# Review of nanobody variants against a Microvirga DUF1330 protein

The starting design was a 118-residue nanobody modelled against a DUF1330 domain-containing protein from Microvirga.

Starting design: EVQLVESGGGLVQPGRSLTLSCAASGFTVSEANIGWYRQAPGKQRELVAAIFFGEPFYADSVKGRFTISRDNAKNSIYLQMNSLRPEDTALYYCAAEVLRGAKQYDYWGQGTQVTVSS

Target: MAYVMFQYDRPTESHRWNDYNQHVRDWIAQLLQIPGAVSFMAYRTTDGASPNTITMLEFRTVEDARKAQESEQMQRILDELRSLGVAARILLVERSPFTPKPFQA

Folding the sequences together gives this model.
Amino acid sequence: MAYVMFQYDRPTESHRWNDYNQHVRDWIAQLLQIPGAVSFMAYRTTDGASPNTITMLEFRTVEDARKAQESEQMQRILDELRSLGVAARILLVERSPFTPKPFQA
Amino acid sequence: EVQLVESGGGLVQPGRSLTLSCAASGFTVSEANIGWYRQAPGKQRELVAAIFFGEPFYADSVKGRFTISRDNAKNSIYLQMNSLRPEDTALYYCAAEVLRGAKQYDYWGQGTQVTVSS
Repeated sequence: MAYVMFQYDRPTESHRWNDYNQHVRDWIAQLLQIPGAVSFMAYRTTDGASPNTITMLEFRTVEDARKAQESEQMQRILDELRSLGVAARILLVERSPFTPKPFQA
Repeated sequence: EVQLVESGGGLVQPGRSLTLSCAASGFTVSEANIGWYRQAPGKQRELVAAIFFGEPFYADSVKGRFTISRDNAKNSIYLQMNSLRPEDTALYYCAAEVLRGAKQYDYWGQGTQVTVSS
């Protein structure tokens, strides 16, 4: 399984917060409809330090994740983010085969 | 001033239904990640159902029995609980995450007790 990881800062202008939240809601629904999408997870930094938002879109295969990353739909979402002052970094990520399960304390 | 006020808890028999309400003030529920958590005596608080960025999520133990909904006009969320079981007995909390740039706000209500017993 593989992931498309998004790293970004939420909009700092107060008049953009409502639009951002609605756009994120719509984008999550669209992303979960992409072929091969399995799950979506959001993380935030504990103190708002940049990048204060990290999200992981899980795919069944690396190939499906790559196709999603390269899609016109993904580029449209990234453009909409930029219009709200958000420049997201996108990474294609997989769990290391040498850590198939989390090491435990 | 932010407030989350839960209501609708009570004592019900197994198999019956109950609807919880959470009225929010000080922020708009459609702009928050908001949902229901519960805590039984001696146990950790657990997620029951939530709306995160417009997507409803449910704990496995309540899927098919509970439904979360949101009413933007009343700035409220609801939990419809059907086919209640004794293990659903808990203090039920409304909770919200509001994110504004680098600022992150977590709000918790005071809770409403649900008791399911014969």

Numbering runs sequentially along each chain and follows no antibody scheme. The nanobody sat on the target through all three of its binding loops. CDR1 and CDR2 lay against a helical surface, with binder Glu31 beside target Asn18 and Asn21, and binder Phe53 on target Val24, Arg25 and Ile28. CDR3 reached target Trp17, the loops around Arg10 and Thr45, and the strand carrying Arg44.

All structures and binding outcomes described here came from computation, and none was measured. Each variant was compared with the working design, meaning the best one up to that point.

1. Arg100Leu replaced a CDR3 arginine that rested on target Trp17. This form of the binder was predicted to grip the target far less tightly and was dropped. No reliable binding mode emerged, so one can only infer that a branched, nonpolar side chain suited this site poorly.

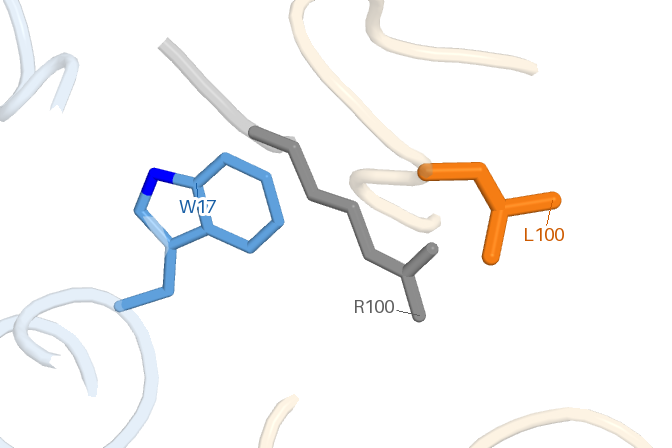
Arg100Leu is overlaid on the earlier pose, with the old side chain gray, the new one orange and target Trp17 blue. Here and below, any dashes link polar atoms that lie close in one sampled model; the text counts only contacts that most of the models share.

2. Gly101Ala added a methyl group where the CDR3 backbone hydrogen-bonded to target Arg10 and Pro11. Carrying it, the modelled complex appeared far less stable than the working design. Its geometry was uncertain, but the loop may have needed a close approach or backbone angles that glycine allows most easily.

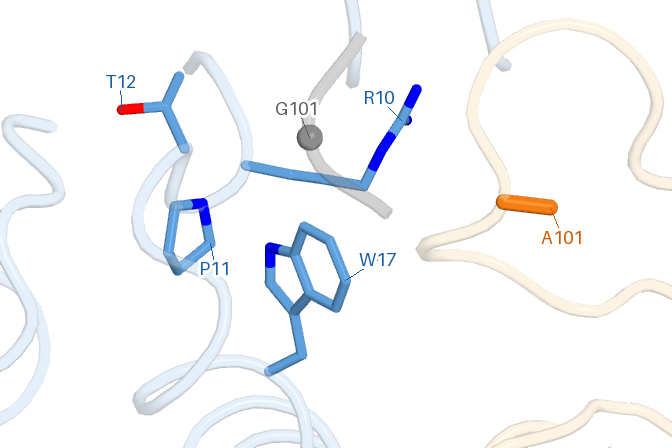
Gly101Ala is overlaid on the earlier pose near target Arg10, Pro11, Thr12 and Trp17.

3. Gly101Arg put a long, positive side chain on the same glycine beside target Arg10 and Pro11. The predicted consequence was much worse binding, with no dependable placement. Charge repulsion was possible, although the alanine result suggested that losing glycine was enough.

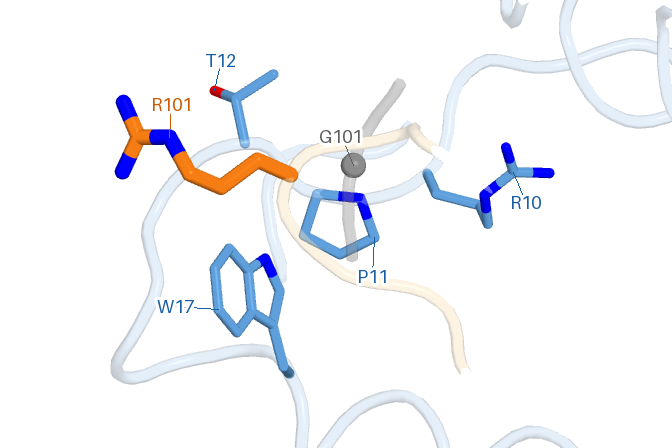
Gly101Arg is overlaid on the earlier pose near target Arg10, Pro11, Thr12 and Trp17.

4. Gln104Trp replaced a CDR3 glutamine that lay against target Arg10 and Arg44 and hydrogen-bonded to Arg10 and the Thr45 backbone. By prediction, it strongly disfavored complex formation. The binder found no convincing position, perhaps because a bulky indole could not reproduce the amide's hydrogen bonds.

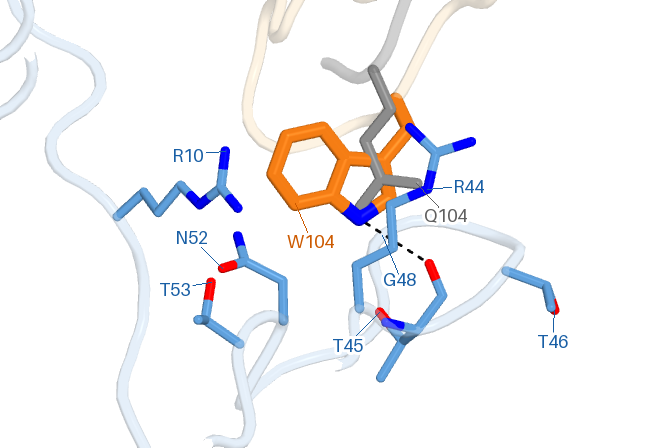
Gln104Trp is shown among target residues including Arg10, Arg44 and Thr45.

5. Ala102Glu changed a CDR3 alanine that only grazed target Arg10, Asp47, Gly48 and Asn52. For this variant, the interface was predicted to bind far worse, and its arrangement was unresolved. Glutamate may have crowded these target loops or been repelled by Asp47.

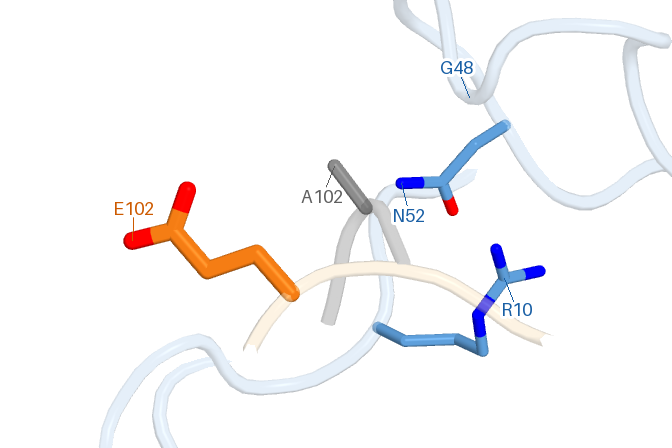
Ala102Glu is overlaid on the earlier pose near target Arg10, Gly48 and Asn52.

6. Gly101Gln placed a neutral, polar side chain on the glycine bonded to target Arg10 and Pro11. This form was expected to hold the target far more weakly, and it could not be placed reliably. Small, charged and neutral replacements had now fared alike, which pointed to a need for glycine itself.

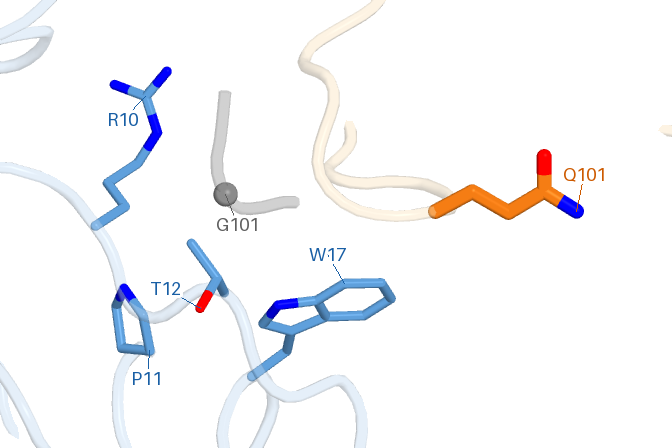
Gly101Gln is overlaid on the earlier pose near target Arg10, Pro11, Thr12 and Trp17.

7. Gln104Leu exchanged the amide contacting target Arg10, Arg44 and Thr45 for a hydrocarbon of similar size. With it, the computed complex appeared far less stable and had no settled geometry. Since leucine and tryptophan both failed, lost hydrogen bonding seemed a better explanation than bulk alone. The starting sequence remained the working design.

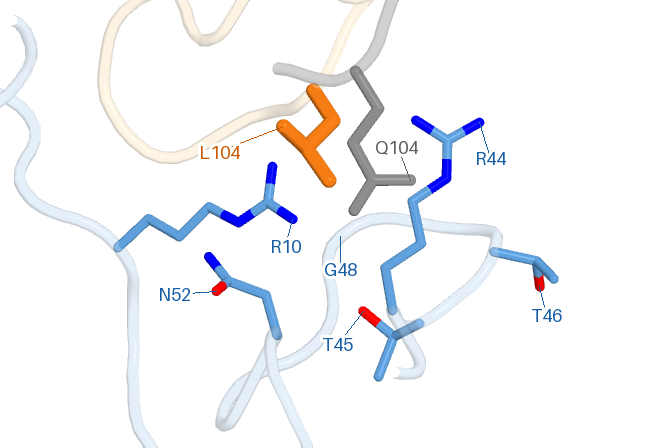
Gln104Leu is shown among target residues including Arg10, Arg44 and Thr45.

8. Ile34Val+Phe52Trp+Glu55Arg+Arg100Ser altered all three loops. Binder Ile34 and Phe52 had made no consistent target contact, Glu55 had brushed target Ile28 and Ala29, and Arg100 had rested on target Trp17. Together the replacements improved predicted binding, and this became the working design. Trp52 lay against target Ile28, Phe40 and Ala42, while Val34 still had no regular partner. Arg55 lightly touched target Arg25, Ile28 and Leu32, and Ser100 skimmed target Arg10, Pro11 and Trp17. Binder Phe53 traded target Ile28 for Tyr20 and Asn21, the binder Gly54 backbone bonded to target Arg25, and binder Gln104 lost its packing against target Arg10. Fuller coverage of the hydrophobic surface may have helped, but no single replacement could be credited.

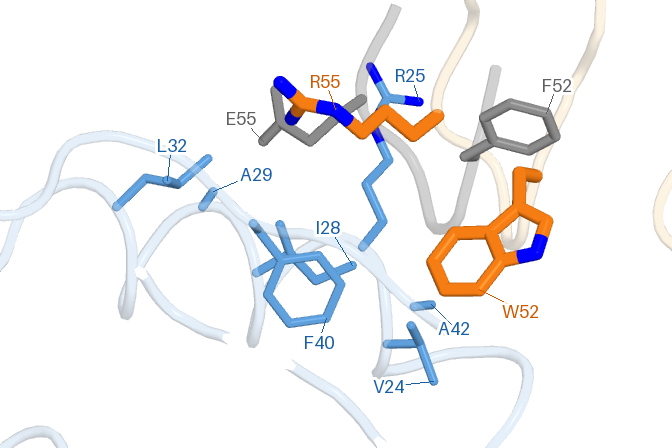
Phe52Trp+Glu55Arg is shown with target residues including Arg25, Ile28, Leu32, Phe40 and Ala42.

9. Phe57Asn removed a CDR2 ring that had no lasting contact with the target. The model indicated that it favored complex formation, and it was kept. Asn57 made no lasting contact either. Binder Arg55 settled onto target Ile28, and a backbone hydrogen bond from binder Gly101 to target Asn52 disappeared. These shifts did not clearly explain the gain.

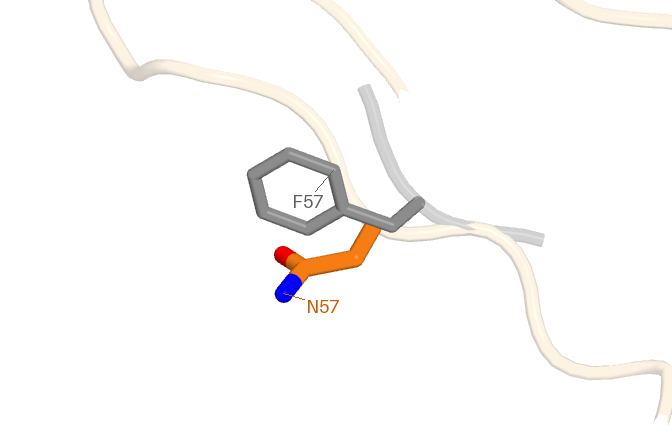
Phe57Asn is shown with no target residue near enough to draw.

10. Glu97Ser shortened the CDR3 glutamate that lay against target Arg44 and formed a salt bridge with it. This variant's interface was computed to bind far worse. No trustworthy structure resulted, but serine presumably lacked both the charge and the reach to hold that arginine.

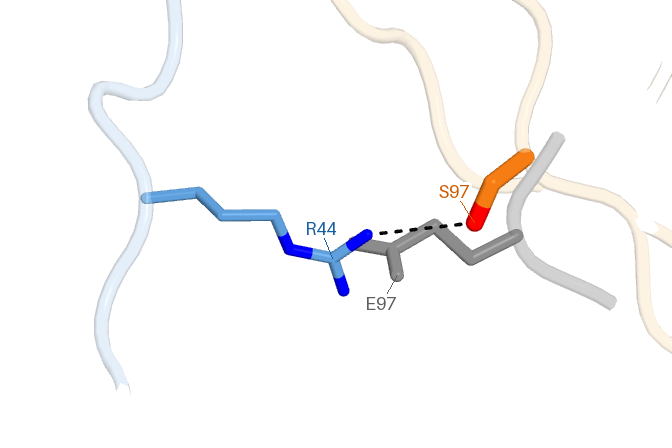
Glu97Ser is shown with target Arg44.

11. Trp52Phe restored the original CDR2 residue where tryptophan had covered target Val24, Ile28, Phe40 and Ala42. This form was predicted to grip more tightly and became the working design. Phenylalanine retained only the Ile28 and Ala42 contacts, so the smaller ring may simply have fitted more comfortably. The result suggested that variant 8 owed its gain to its other replacements.

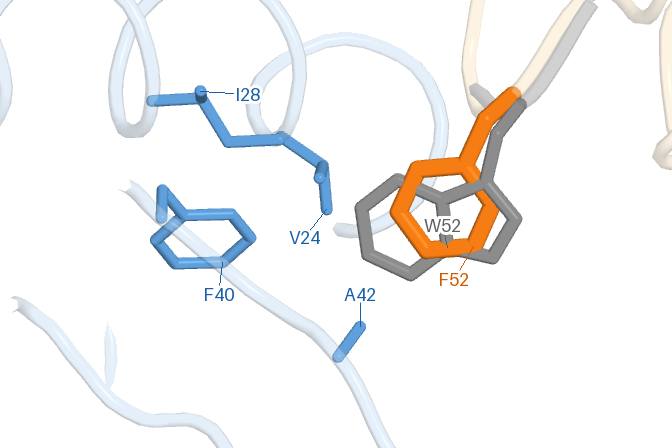
Trp52Phe is shown with target Val24, Ile28, Phe40 and Ala42.

12. Gly101Arg was tried again in the updated design, where the glycine backbone bonded to target Arg10. Carrying it, the modelled complex appeared less stable, and glycine stayed. Arg101 only grazed Arg10. Binder Tyr105 and the Leu99 backbone gained hydrogen bonds to that target arginine while Gln104 lost its own, and binder Ser100 settled against target Trp17. The loop seemed to accommodate the side chain only by rearranging at a cost.

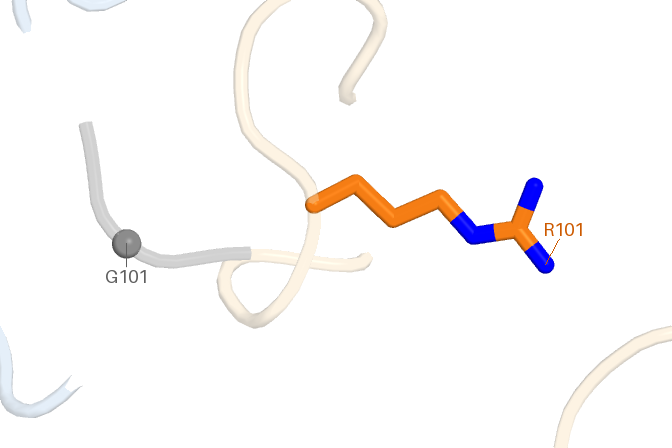
Gly101Arg is shown with the old binder overlaid on the new pose and no target residue near enough to draw.

13. Phe52Ile replaced the ring lying on target Ile28 and Ala42 with a branched aliphatic group. Predicted binding worsened sharply, leaving no credible binding mode. Both phenylalanine and tryptophan had been accommodated, so a flat aromatic shape probably mattered beyond hydrophobicity.

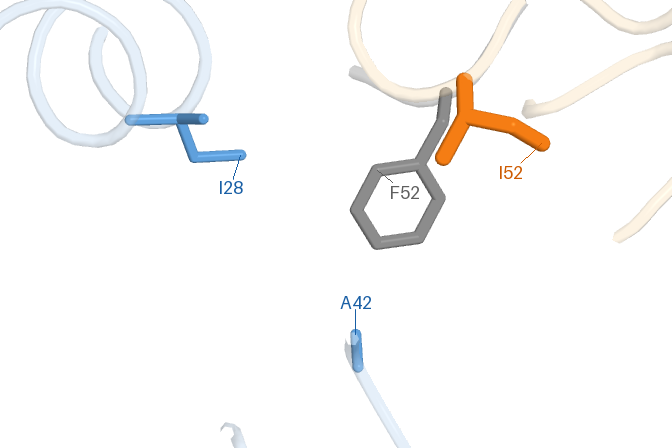
Phe52Ile is shown with target Ile28 and Ala42.

14. Leu99Phe enlarged a CDR3 residue that touched target Arg10 and Trp17. It was predicted to favor complex formation and was carried forward. Phe99 kept both partners, binder Glu31 took over from Phe53 in contacting target Trp17, and the binder Ala102 backbone bonded to target Arg10 and Asn52. Target Arg10 lost its bond to binder Gly101 and its packing with Gln104. An aromatic ring can interact well with both guanidinium and indole groups, which may explain the benefit.

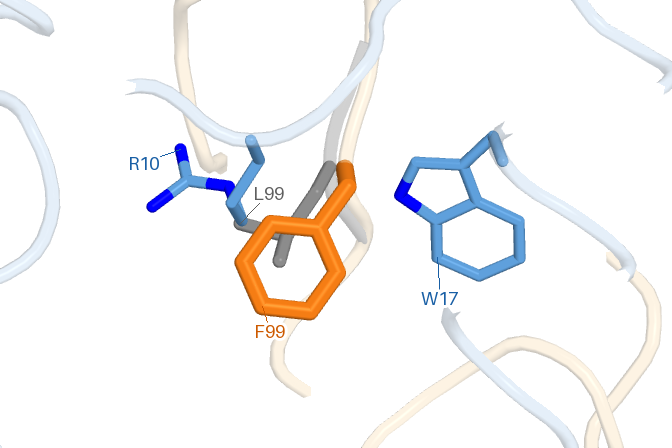
Leu99Phe is shown with target Arg10 and Trp17.

15. Lys103Leu removed a CDR3 lysine that leaned on target Asp47. For this variant, the interface was expected to bind far worse, and no reliable placement was found. Positive charge near the aspartate may have mattered, although no salt bridge had been seen there.

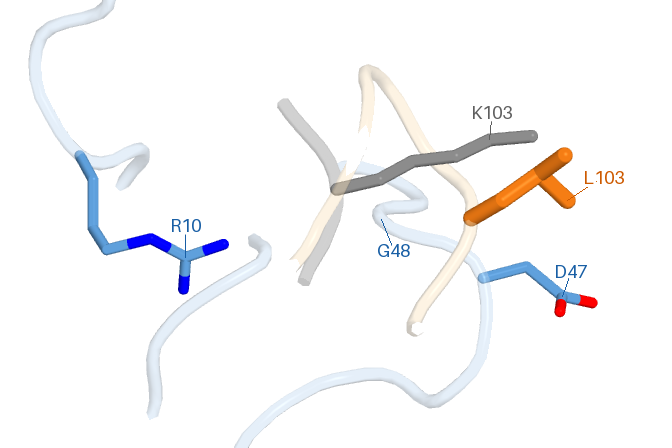
Lys103Leu is overlaid on the earlier pose near target Arg10, Asp47 and Gly48.

16. Arg55Tyr changed the CDR2 arginine resting on target Ile28. This form was predicted to grip about as tightly, so arginine was retained. Tyrosine spread across target Arg25, Ile28 and Ala29, and binder Phe53 gained a backbone-to-backbone hydrogen bond with Arg25. The added contact brought no evident benefit, suggesting a tolerant position.

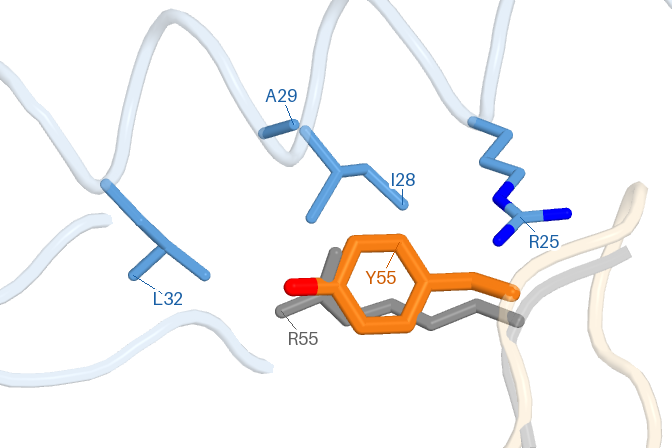
Arg55Tyr is shown with target Arg25, Ile28, Ala29 and Leu32.

17. Ser30Tyr enlarged a CDR1 residue whose backbone bonded to target Asn21. With it, the computed complex appeared about as stable as the working design, which stayed unchanged. The bond persisted, presumably because it did not depend on the side chain.

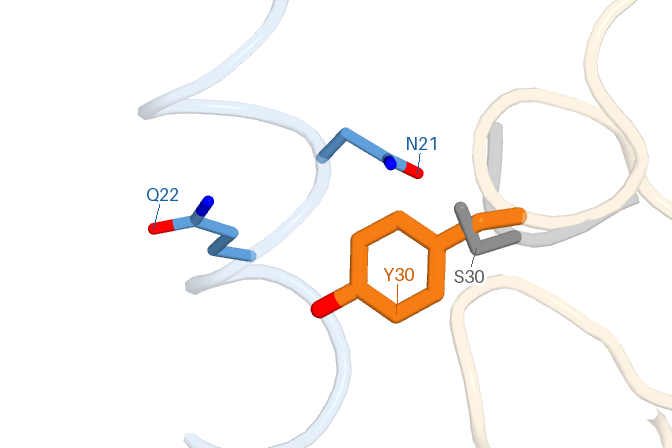
Ser30Tyr is shown with target Asn21 and Gln22.

18. Asp106Glu lengthened a CDR3 acid that formed a salt bridge with target Arg44. Predicted binding worsened, and aspartate was kept. The bridge survived, so the contacts did not explain the loss, though the extra methylene may have added flexibility or strain.

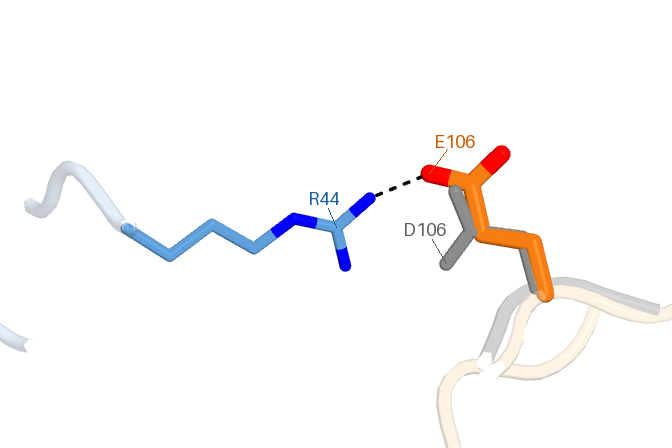
Asp106Glu is shown with target Arg44.

The best design overall was variant 14, which carried Ile34Val+Glu55Arg+Phe57Asn+Leu99Phe+Arg100Ser relative to the start. It was predicted to bind far better than the starting design, and its interface was modelled with confidence.

Final design: EVQLVESGGGLVQPGRSLTLSCAASGFTVSEANVGWYRQAPGKQRELVAAIFFGRPNYADSVKGRFTISRDNAKNSIYLQMNSLRPEDTALYYCAAEVFSGAKQYDYWGQGTQVTVSS

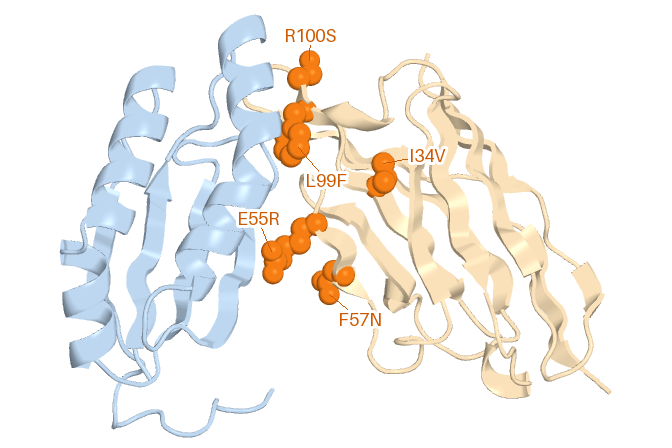
The whole final complex is shown with the target pale blue, the binder pale orange and the side chains that differ from the start as orange spheres.

The predictions favored a binder whose CDR3 engaged target Arg10 and Arg44 closely. Arg44 was best served by binder Glu97 and the shorter acid Asp106, with the Gln104 amide linking target Arg10 and Thr45. Phenylalanine was preferred to leucine at binder position 99, against target Arg10 and Trp17. The neighboring binder positions did best with glycine at 101, a small alanine at 102 and lysine at 103, beside target Asp47. In CDR2, the favored design laid aromatic Phe52 on target Ile28 and Ala42. Binder Phe53 covered target Tyr20, Asn21 and Val24, though it was never varied.

Binder positions 30 and 55 accepted tyrosine without predicted gain, and position 57 did better as asparagine than as phenylalanine. The models argued against adding a side chain at 101, putting leucine at 100, 103 or 104, or putting tryptophan at 104. They also disfavored glutamate at 102 or 106, serine in place of the acid at 97, and isoleucine in place of the ring at 52.